Scientist: The target is a cupin domain-containing protein from Streptomycetaceae: MHRTADAEEWHDPATGYRRRRITGPRFPADIAEVHLPPGARVPYPAASPAFQRVAVWVLDGRLTFHEGDAVHELCAGDSIEIDEPVPHVFANTSDAECRYAVVLTRVARP

The starting nanobody, numbered sequentially along its chain: QVQLQESGGGLVAAGGSLRLSCAASGNTISGFLVGWYRQAPGKERELVASISANGRANYADSVKGRFTISRDNAKNTVYLAMASLKPEDTAVYYCAADRGGYYMGEDLTEEYVDYWGQGTQVTVSS

Predicted structure:
């Protein structure tokens, strides 16, 4: 049982985004909630999917999600599974904060 | 499976410098949150520095301004440049990686570490 008031939230001073891990280390999936302010862009390099599968689920606002050269516009309720080992960008091109969840699988520890 | 191998430890005089390397094999760590822990004799293991997939670094207060963490994804390697070394920095240094850190964070937490290196000894003489 995890209360929002007890969660550690990381704040990026460069972009203003805020992030917190929802699940603990023994749970087989990592879930994080992100608050992405207007105008923010958060790039990620290509990564191997061999050890993890990733989904993005927009909870409020709008997210512009780049998957290599492809651009996806997600509104609240929309989701996308990340399959491509290409660079990704999470961008908020709107005038309001975007809130989204990132879910990735973990292999259980031995 | 990812294997982490540290190198660059050794004996150095106070005020000196060392550069630790953590080379990964078995798969790329370019998306991982990677960092360095250290454990001095009789002490608990503590986080020294971490670096996110984006290249953003986090440091323990005791090493800020003296240590620099960096990554070279082309070489699948993370580095810890240590300057102005003190006897208090004497410890075994361990490379640690959290594969769930790709989109998840910039702060490495020991409970989330998936892969550990075997450790490299750093000894700073007074």
């Amino acid at each position: 049982m995890h209360r929002t008031a007890d969660a550690e939230e990381w704040h990026d001073p460069a972009t203003g985004y805020r992030r917190r891990r929802i699940t603990g280390p023994r749970f087989p999936a990592d879930i994080a909630e992100v608050h992405l302010p207007p105008g923010a862009r958060v790039p990620y390099p290509a990564a191997s999917p061999a050890f993890q599968r990733v989904a993005v689920w927009v909870l409020d606002g709008r997210l512009t999600f780049h998957e290599g050269d492809a651009v996806h516009e997600l509104c609240a309720g929309d989701s996308i599974e990340i399959d491509e080992p290409v660079p990704h960008v999470f961008a908020n091109t709107s005038d309001a904060e975007c809130r989204y969840a990132v879910v990735l699988t973990r292999v259980a520890r031995p | 499976q990812v294997q982490l191998q540290e190198s660059g430890g050794g004996l150095v005089a106070a005020g000196g410098s060392l550069r630790l390397s953590c080379a990964a094999s078995g798969n790329t760590i370019s998306g991982f949150l990677v960092g360095w822990y250290r454990q001095a004799p009789g002490k608990e293991r503590e986080l020294v520095a971490s670096i996110s997939a984006n290249g953003r670094a986090n440091y323990a207060d005791s090493v800020k301004g003296r240590f620099t963490i960096s990554r070279d994804n082309a070489k699948n390697t993370v580095y810890l440049a240590m300057a102005s070394l003190k006897p208090e920095d004497t410890a075994v240094y361990y490379c640690a990686a959290d594969r769930g850190g790709y989109y998840m964070g910039e702060d490495l937490t020991e409970e989330y570490v998936d892969y550990w290196g075997q450790g490299t000894q750093v000894t700073v003489s007074s």

All structures and binding outcomes here are computed, not measured.

Determine whether binding rises after R99E/Y102P in CDR3. Arg99 only grazes the target, while Tyr102 lies against its Tyr44, Pro45 and Ala47.

Colleague: No, predicted binding stays flat. Glu99 rests on target Arg106, and Pro102 makes a backbone hydrogen bond to target Tyr44, perhaps offsetting the lost ring.

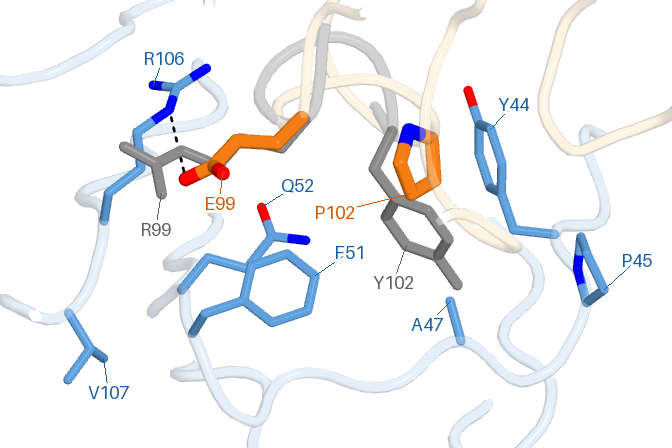
R99E/Y102P near target Tyr44 and Arg106, with old side chains gray, new ones orange and target residues blue. Each close-up shows one of several predicted models, with close polar atoms joined by dashes; a bond that most other predictions lack is treated as absent in the text.

Scientist: Tell me whether Y112I/D114M affects binding. In CDR3, Tyr112 covers target Arg21, Gly24 and Pro25, and Asp114 forms a salt bridge with target Arg106.

Colleague: It seems to: predicted binding weakens, and no reliable pose emerges. Losing either the ring or the charge could be responsible.

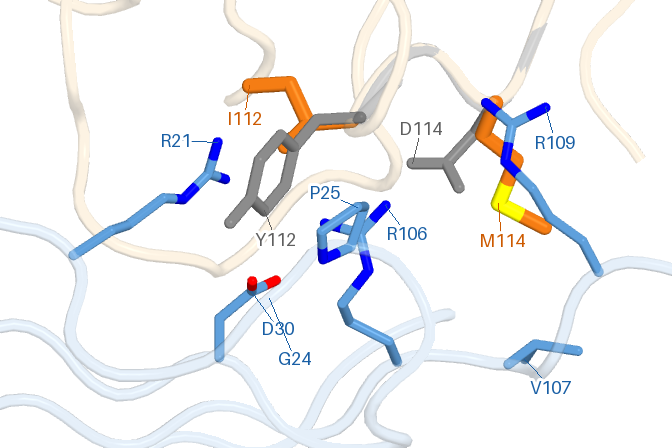
Y112I/D114M overlaid on the incumbent's pose, near target Arg21, Pro25 and Arg106.

Scientist: How does N27S/Y115H compare with the incumbent? Asn27 in CDR1 touches target Phe51; Tyr115 in CDR3 has no stable partner.

Colleague: It matches it closely in the prediction. Neither new residue holds a contact, so Asn27's probably matters little.

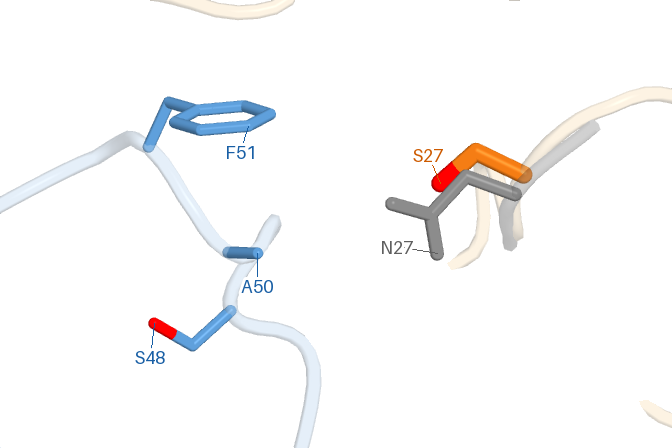
N27S near target Ser48 and Phe51.

Scientist: Does A53S/M104L make a better binder? Ala53 in CDR2 brushes target Pro45. Met104 in CDR3 lies across target strand residues including Ala32, Val102 and Leu104, its backbone bonded to Arg19.

Colleague: No, it's predicted to be no different. Ser53 hardly reaches the target. The binder's Leu104 keeps the backbone bond and much of the packing, as suits a similarly hydrophobic side chain.

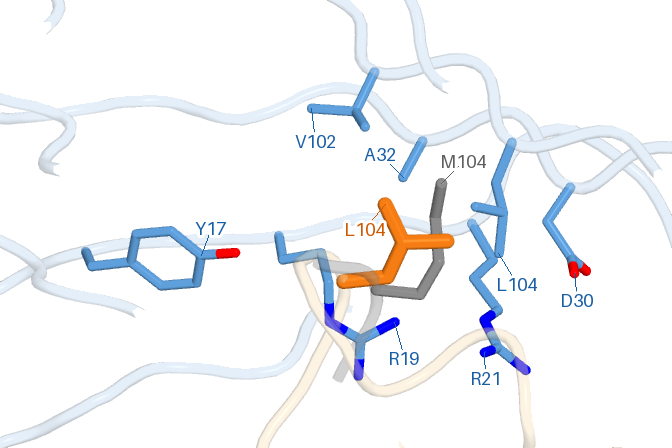
M104L among target Arg19, Ala32, Val102 and Leu104.

Scientist: Determine whether binding rises after A53F/D114Y, replacing the alanine beside target Pro45 and the aspartate paired with target Arg106.

Colleague: No, predicted binding falls, without a dependable pose. Phenylalanine may crowd the site, but this step also removes the same salt bridge as Y112I/D114M.

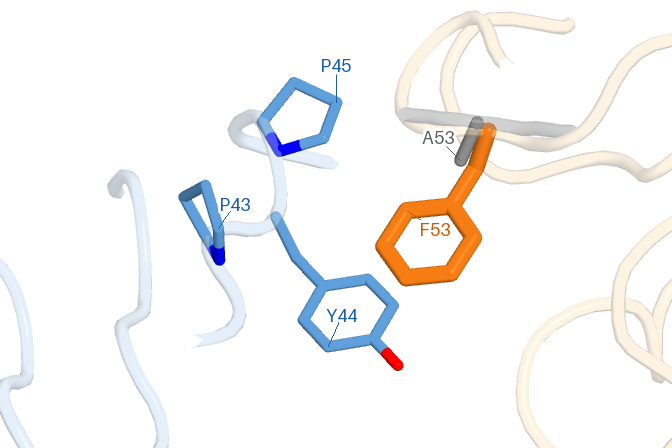
A53F overlaid on the incumbent's pose, near target Tyr44 and Pro45.

Scientist: Tell me whether A53I/M104V affects binding, again at the light Pro45 contact and the methionine on the target's strands.

Colleague: It doesn't appear to, in the prediction. Ile53 reaches target Tyr44 and Pro45. Val104 covers less surface but retains target Ala32, Val102 and the backbone bond to Arg19. Gain and loss may cancel.

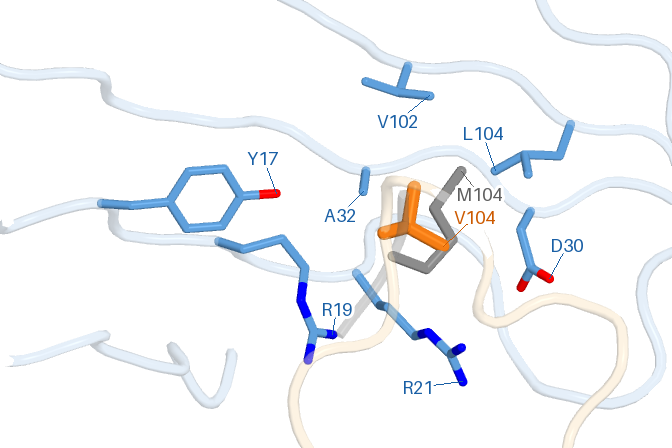
M104V near target Arg19, Ala32 and Val102.

Scientist: How does R99V/Y102P compare with the incumbent, still the starting design? Arg99 skims target Arg106, and Tyr102 covers target Tyr44, Pro45 and Ala47.

Colleague: It is predicted to outperform it and becomes the incumbent. Val99 nestles against target Phe51 and Arg106, Pro102 against Tyr44, and the binder's Phe32 now reaches Phe51. R99E/Y102P was neutral, so valine makes the difference alongside proline, probably because a nonpolar side chain suits Phe51's ring.

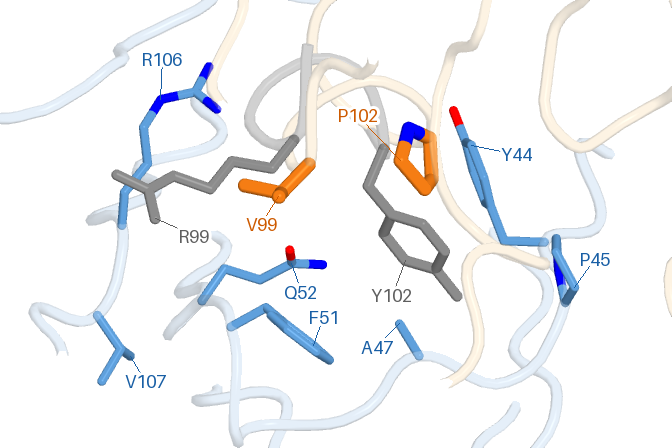
R99V/Y102P near target Tyr44, Phe51 and Arg106.

Scientist: Does M104P/Y115R make a better binder? Met104 still bonds to target Arg19 and lies on the strands; Tyr115 now brushes target Phe51.

Colleague: No, a far worse one by prediction, with no trustworthy pose. Proline lacks a backbone NH and restricts the loop, which could disrupt the bond that leucine and valine preserved. Arg115 may contribute too.

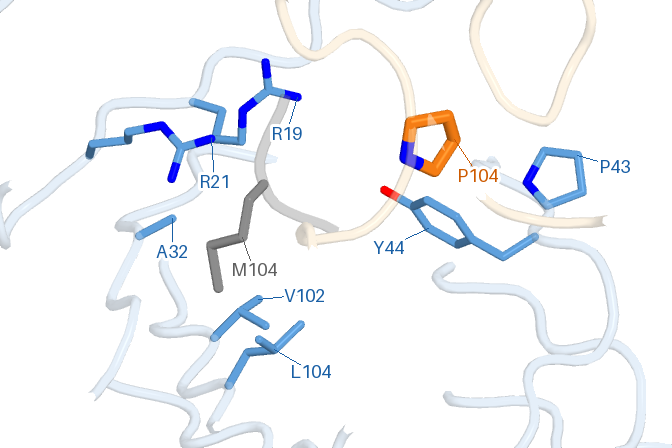
M104P overlaid on the incumbent's pose, near target Arg19, Arg21 and Ala32.

Scientist: Determine whether binding rises after N54F/R56Y in CDR2. In the incumbent, Asn54 only grazes target Pro43 and Pro45, and Arg56 target Trp10.

Colleague: Yes, predicted binding rises, and both substitutions carry forward. Phe54 meets target Tyr44, while Tyr56 lies against Trp10 and hydrogen-bonds to Asp12. The binder's Glu106 also gains a salt bridge to target Arg19. Rings plausibly suit these aromatic partners, though the credit can't be divided.

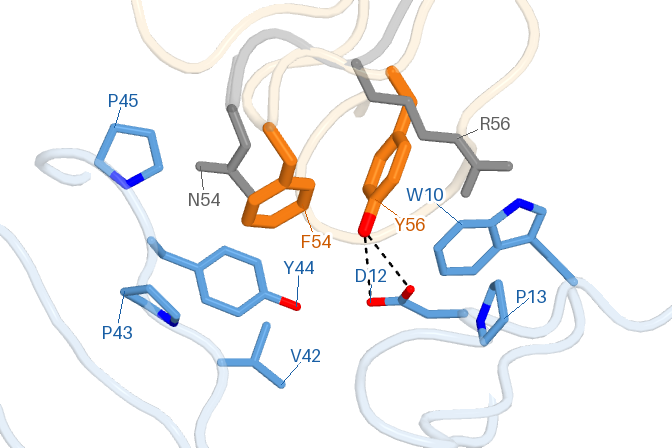
N54F/R56Y near target Trp10, Asp12 and Tyr44.

Scientist: Tell me whether S30T/F54Y affects binding. Ser30 in CDR1 brushes target Pro45, and Phe54 rests on target Tyr44.

Colleague: It seems to: predicted binding weakens. Thr30 holds no contact, and the binder's Tyr103 loses target Ile82. Yet Tyr54 adds packing and a hydrogen bond to target Pro43's backbone, so the contacts don't readily explain the decline.

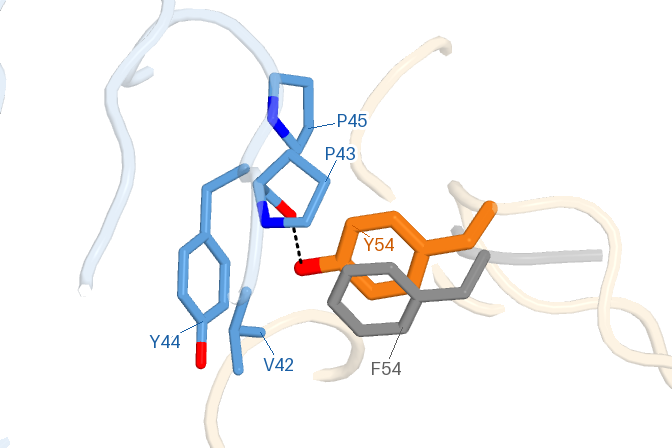
F54Y beside target Pro43, Tyr44 and Pro45.

Scientist: How does Y56L/Y112G compare with the incumbent? Tyr56 engages target Trp10 and Asp12; Tyr112 covers target Arg21, Gly24 and Pro25.

Colleague: It falls far short in the prediction, with no reliable pose. Leucine cannot replace the hydroxyl's bond, and glycine offers no side chain, so both sites probably suffer.

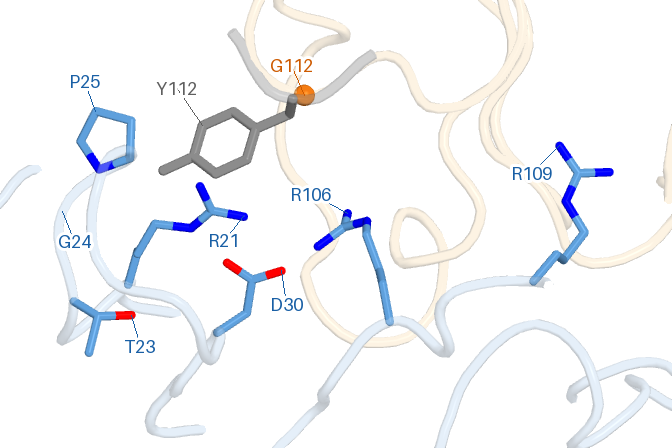
Y112G overlaid on the incumbent's pose, near target Arg21, Gly24 and Pro25.

Scientist: Does N27F/E111L make a better binder? Asn27 touches target Phe51, and Glu111 in CDR3 touches target Pro25.

Colleague: No, predicted binding is about the same. Both keep their partners, and Leu111 adds a backbone bond to target Arg109. Extra hydrophobicity seems to offer little here.

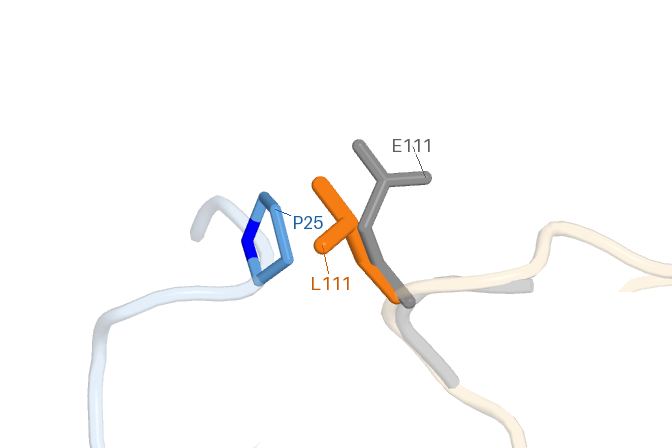
E111L beside target Pro25.

Scientist: Determine whether binding rises after E111Y/Y112Q. Both original residues lean on target Pro25, with Tyr112 extending to Arg21 and Gly24.

Colleague: No, predicted binding falls sharply, and the pose is uncertain. Position 111 tolerated leucine, whereas every variant lacking Tyr112 has fared worse. That implicates Tyr112, although it never changes alone.

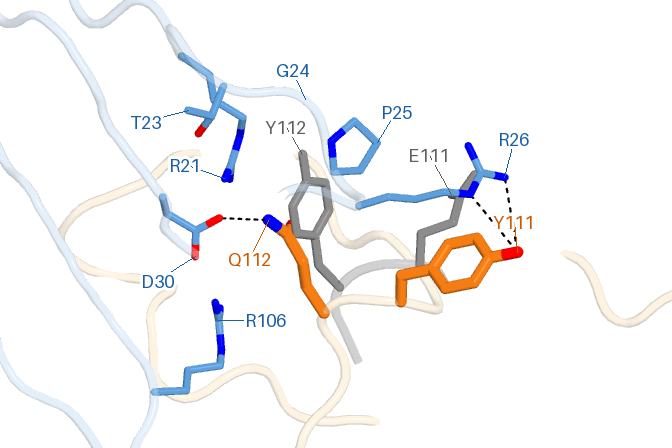
E111Y/Y112Q overlaid on the incumbent's pose, near target Arg21, Gly24 and Pro25.

Scientist: Tell me whether Y56G/P102G affects binding. Tyr56 contacts target Trp10 and Asp12, and Pro102 sits on target Tyr44.

Colleague: It seems to: predicted binding weakens greatly. Gly56 loses its partners and Gly102 scarcely reaches Tyr44. Besides removing packing, the glycines may loosen both loops.

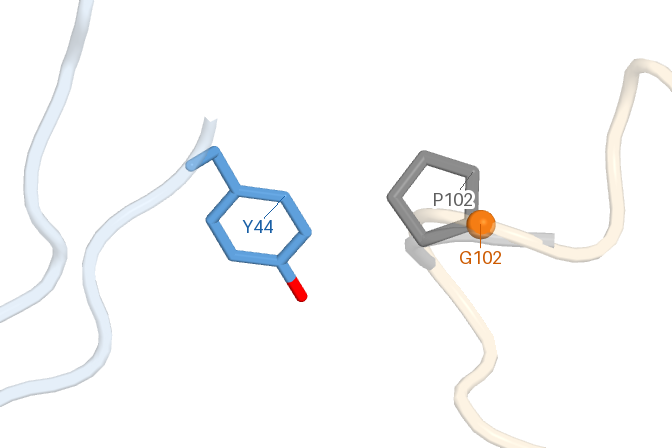
P102G beside target Tyr44.

Scientist: How does T28I/D107R compare with the incumbent? Neither Thr28 in CDR1 nor Asp107 in CDR3 currently holds a steady target contact.

Colleague: It is predicted to outperform it, and both substitutions carry forward. Neither new residue holds a contact either, though the binder's Phe32 gains target Ser48 and its Tyr56 gains Pro13, while other contacts lapse. Any benefit is presumably indirect, and its cause is unclear.

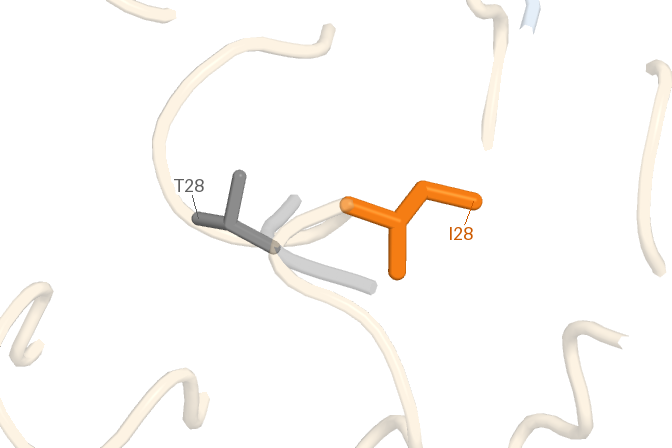
T28I, with no target residue close enough to draw.

Scientist: Does Y103F/M104F make a better binder? Tyr103 in CDR3 sits among target Tyr44, Val54, Ile82 and Val102 and hydrogen-bonds to His88. Met104 lies on the strands, its backbone bonded to target Arg19 and Arg21.

Colleague: No, a worse one by prediction. Phe103 keeps the packing but lacks the hydroxyl for His88. Phe104 loses the Arg19 bond, and the binder's Tyr56 slips off target Trp10. The missing hydroxyl or the added bulk could be responsible.

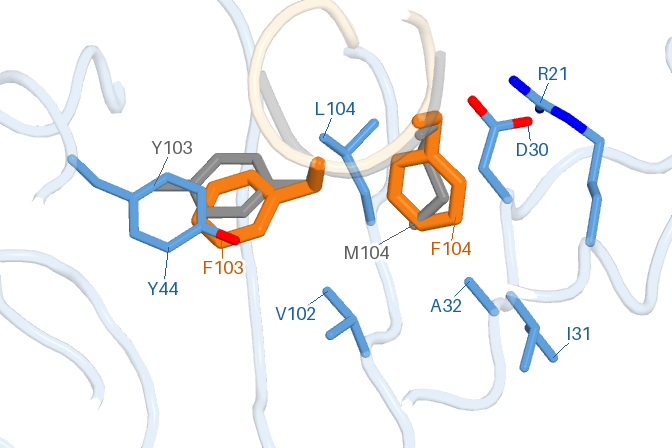
Y103F/M104F near target Arg21, Ala32, Tyr44 and Val102.

Scientist: Which design is best overall?

Colleague: The one carrying T28I/N54F/R56Y/R99V/Y102P/D107R. It is predicted to bind far better than the start, with moderate confidence in its interface.

Its sequence is: QVQLQESGGGLVAAGGSLRLSCAASGNIISGFLVGWYRQAPGKERELVASISAFGYANYADSVKGRFTISRDNAKNTVYLAMASLKPEDTAVYYCAADVGGPYMGERLTEEYVDYWGQGTQVTVSS

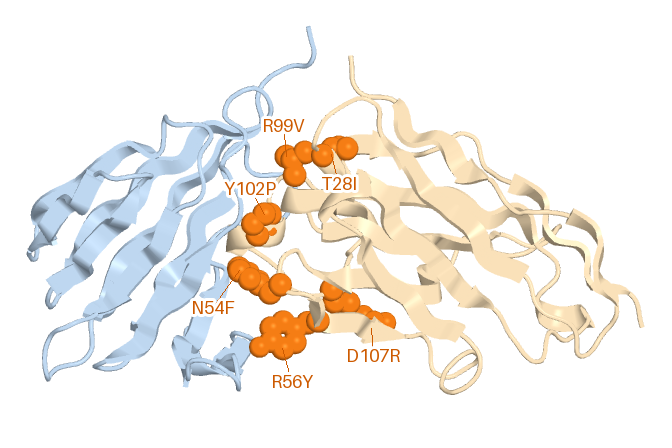
The final complex, target pale blue and binder pale orange, with side chains that differ from the start as orange spheres.

Scientist: What does this target want from a binder?

Colleague: The predictions favor a CDR3 that sets Tyr103 in the target's hydrophobic pocket, with its hydroxyl at His88. Beside it belongs an aliphatic residue at 104, whether methionine, leucine or valine, whose backbone bonds to target Arg19. They also favor Tyr112 over target Arg21 and Pro25, and an acidic residue at 114 facing target Arg106.

Around that core, they favor nonpolar Val99 at target Phe51, Pro102 and Phe54 at target Tyr44, and Tyr56 at target Trp10 and Asp12. Ile28 and Arg107 help as a pair for unclear reasons, while binder positions 27 and 111 look more permissive.

The predictions argue against replacing the binder's Tyr56, Tyr103, Tyr112 or Asp114, and against proline or phenylalanine at 104, glycine at 102, phenylalanine at 53 or tyrosine at 54. Because the substitutions come in pairs, each of these preferences remains an inference.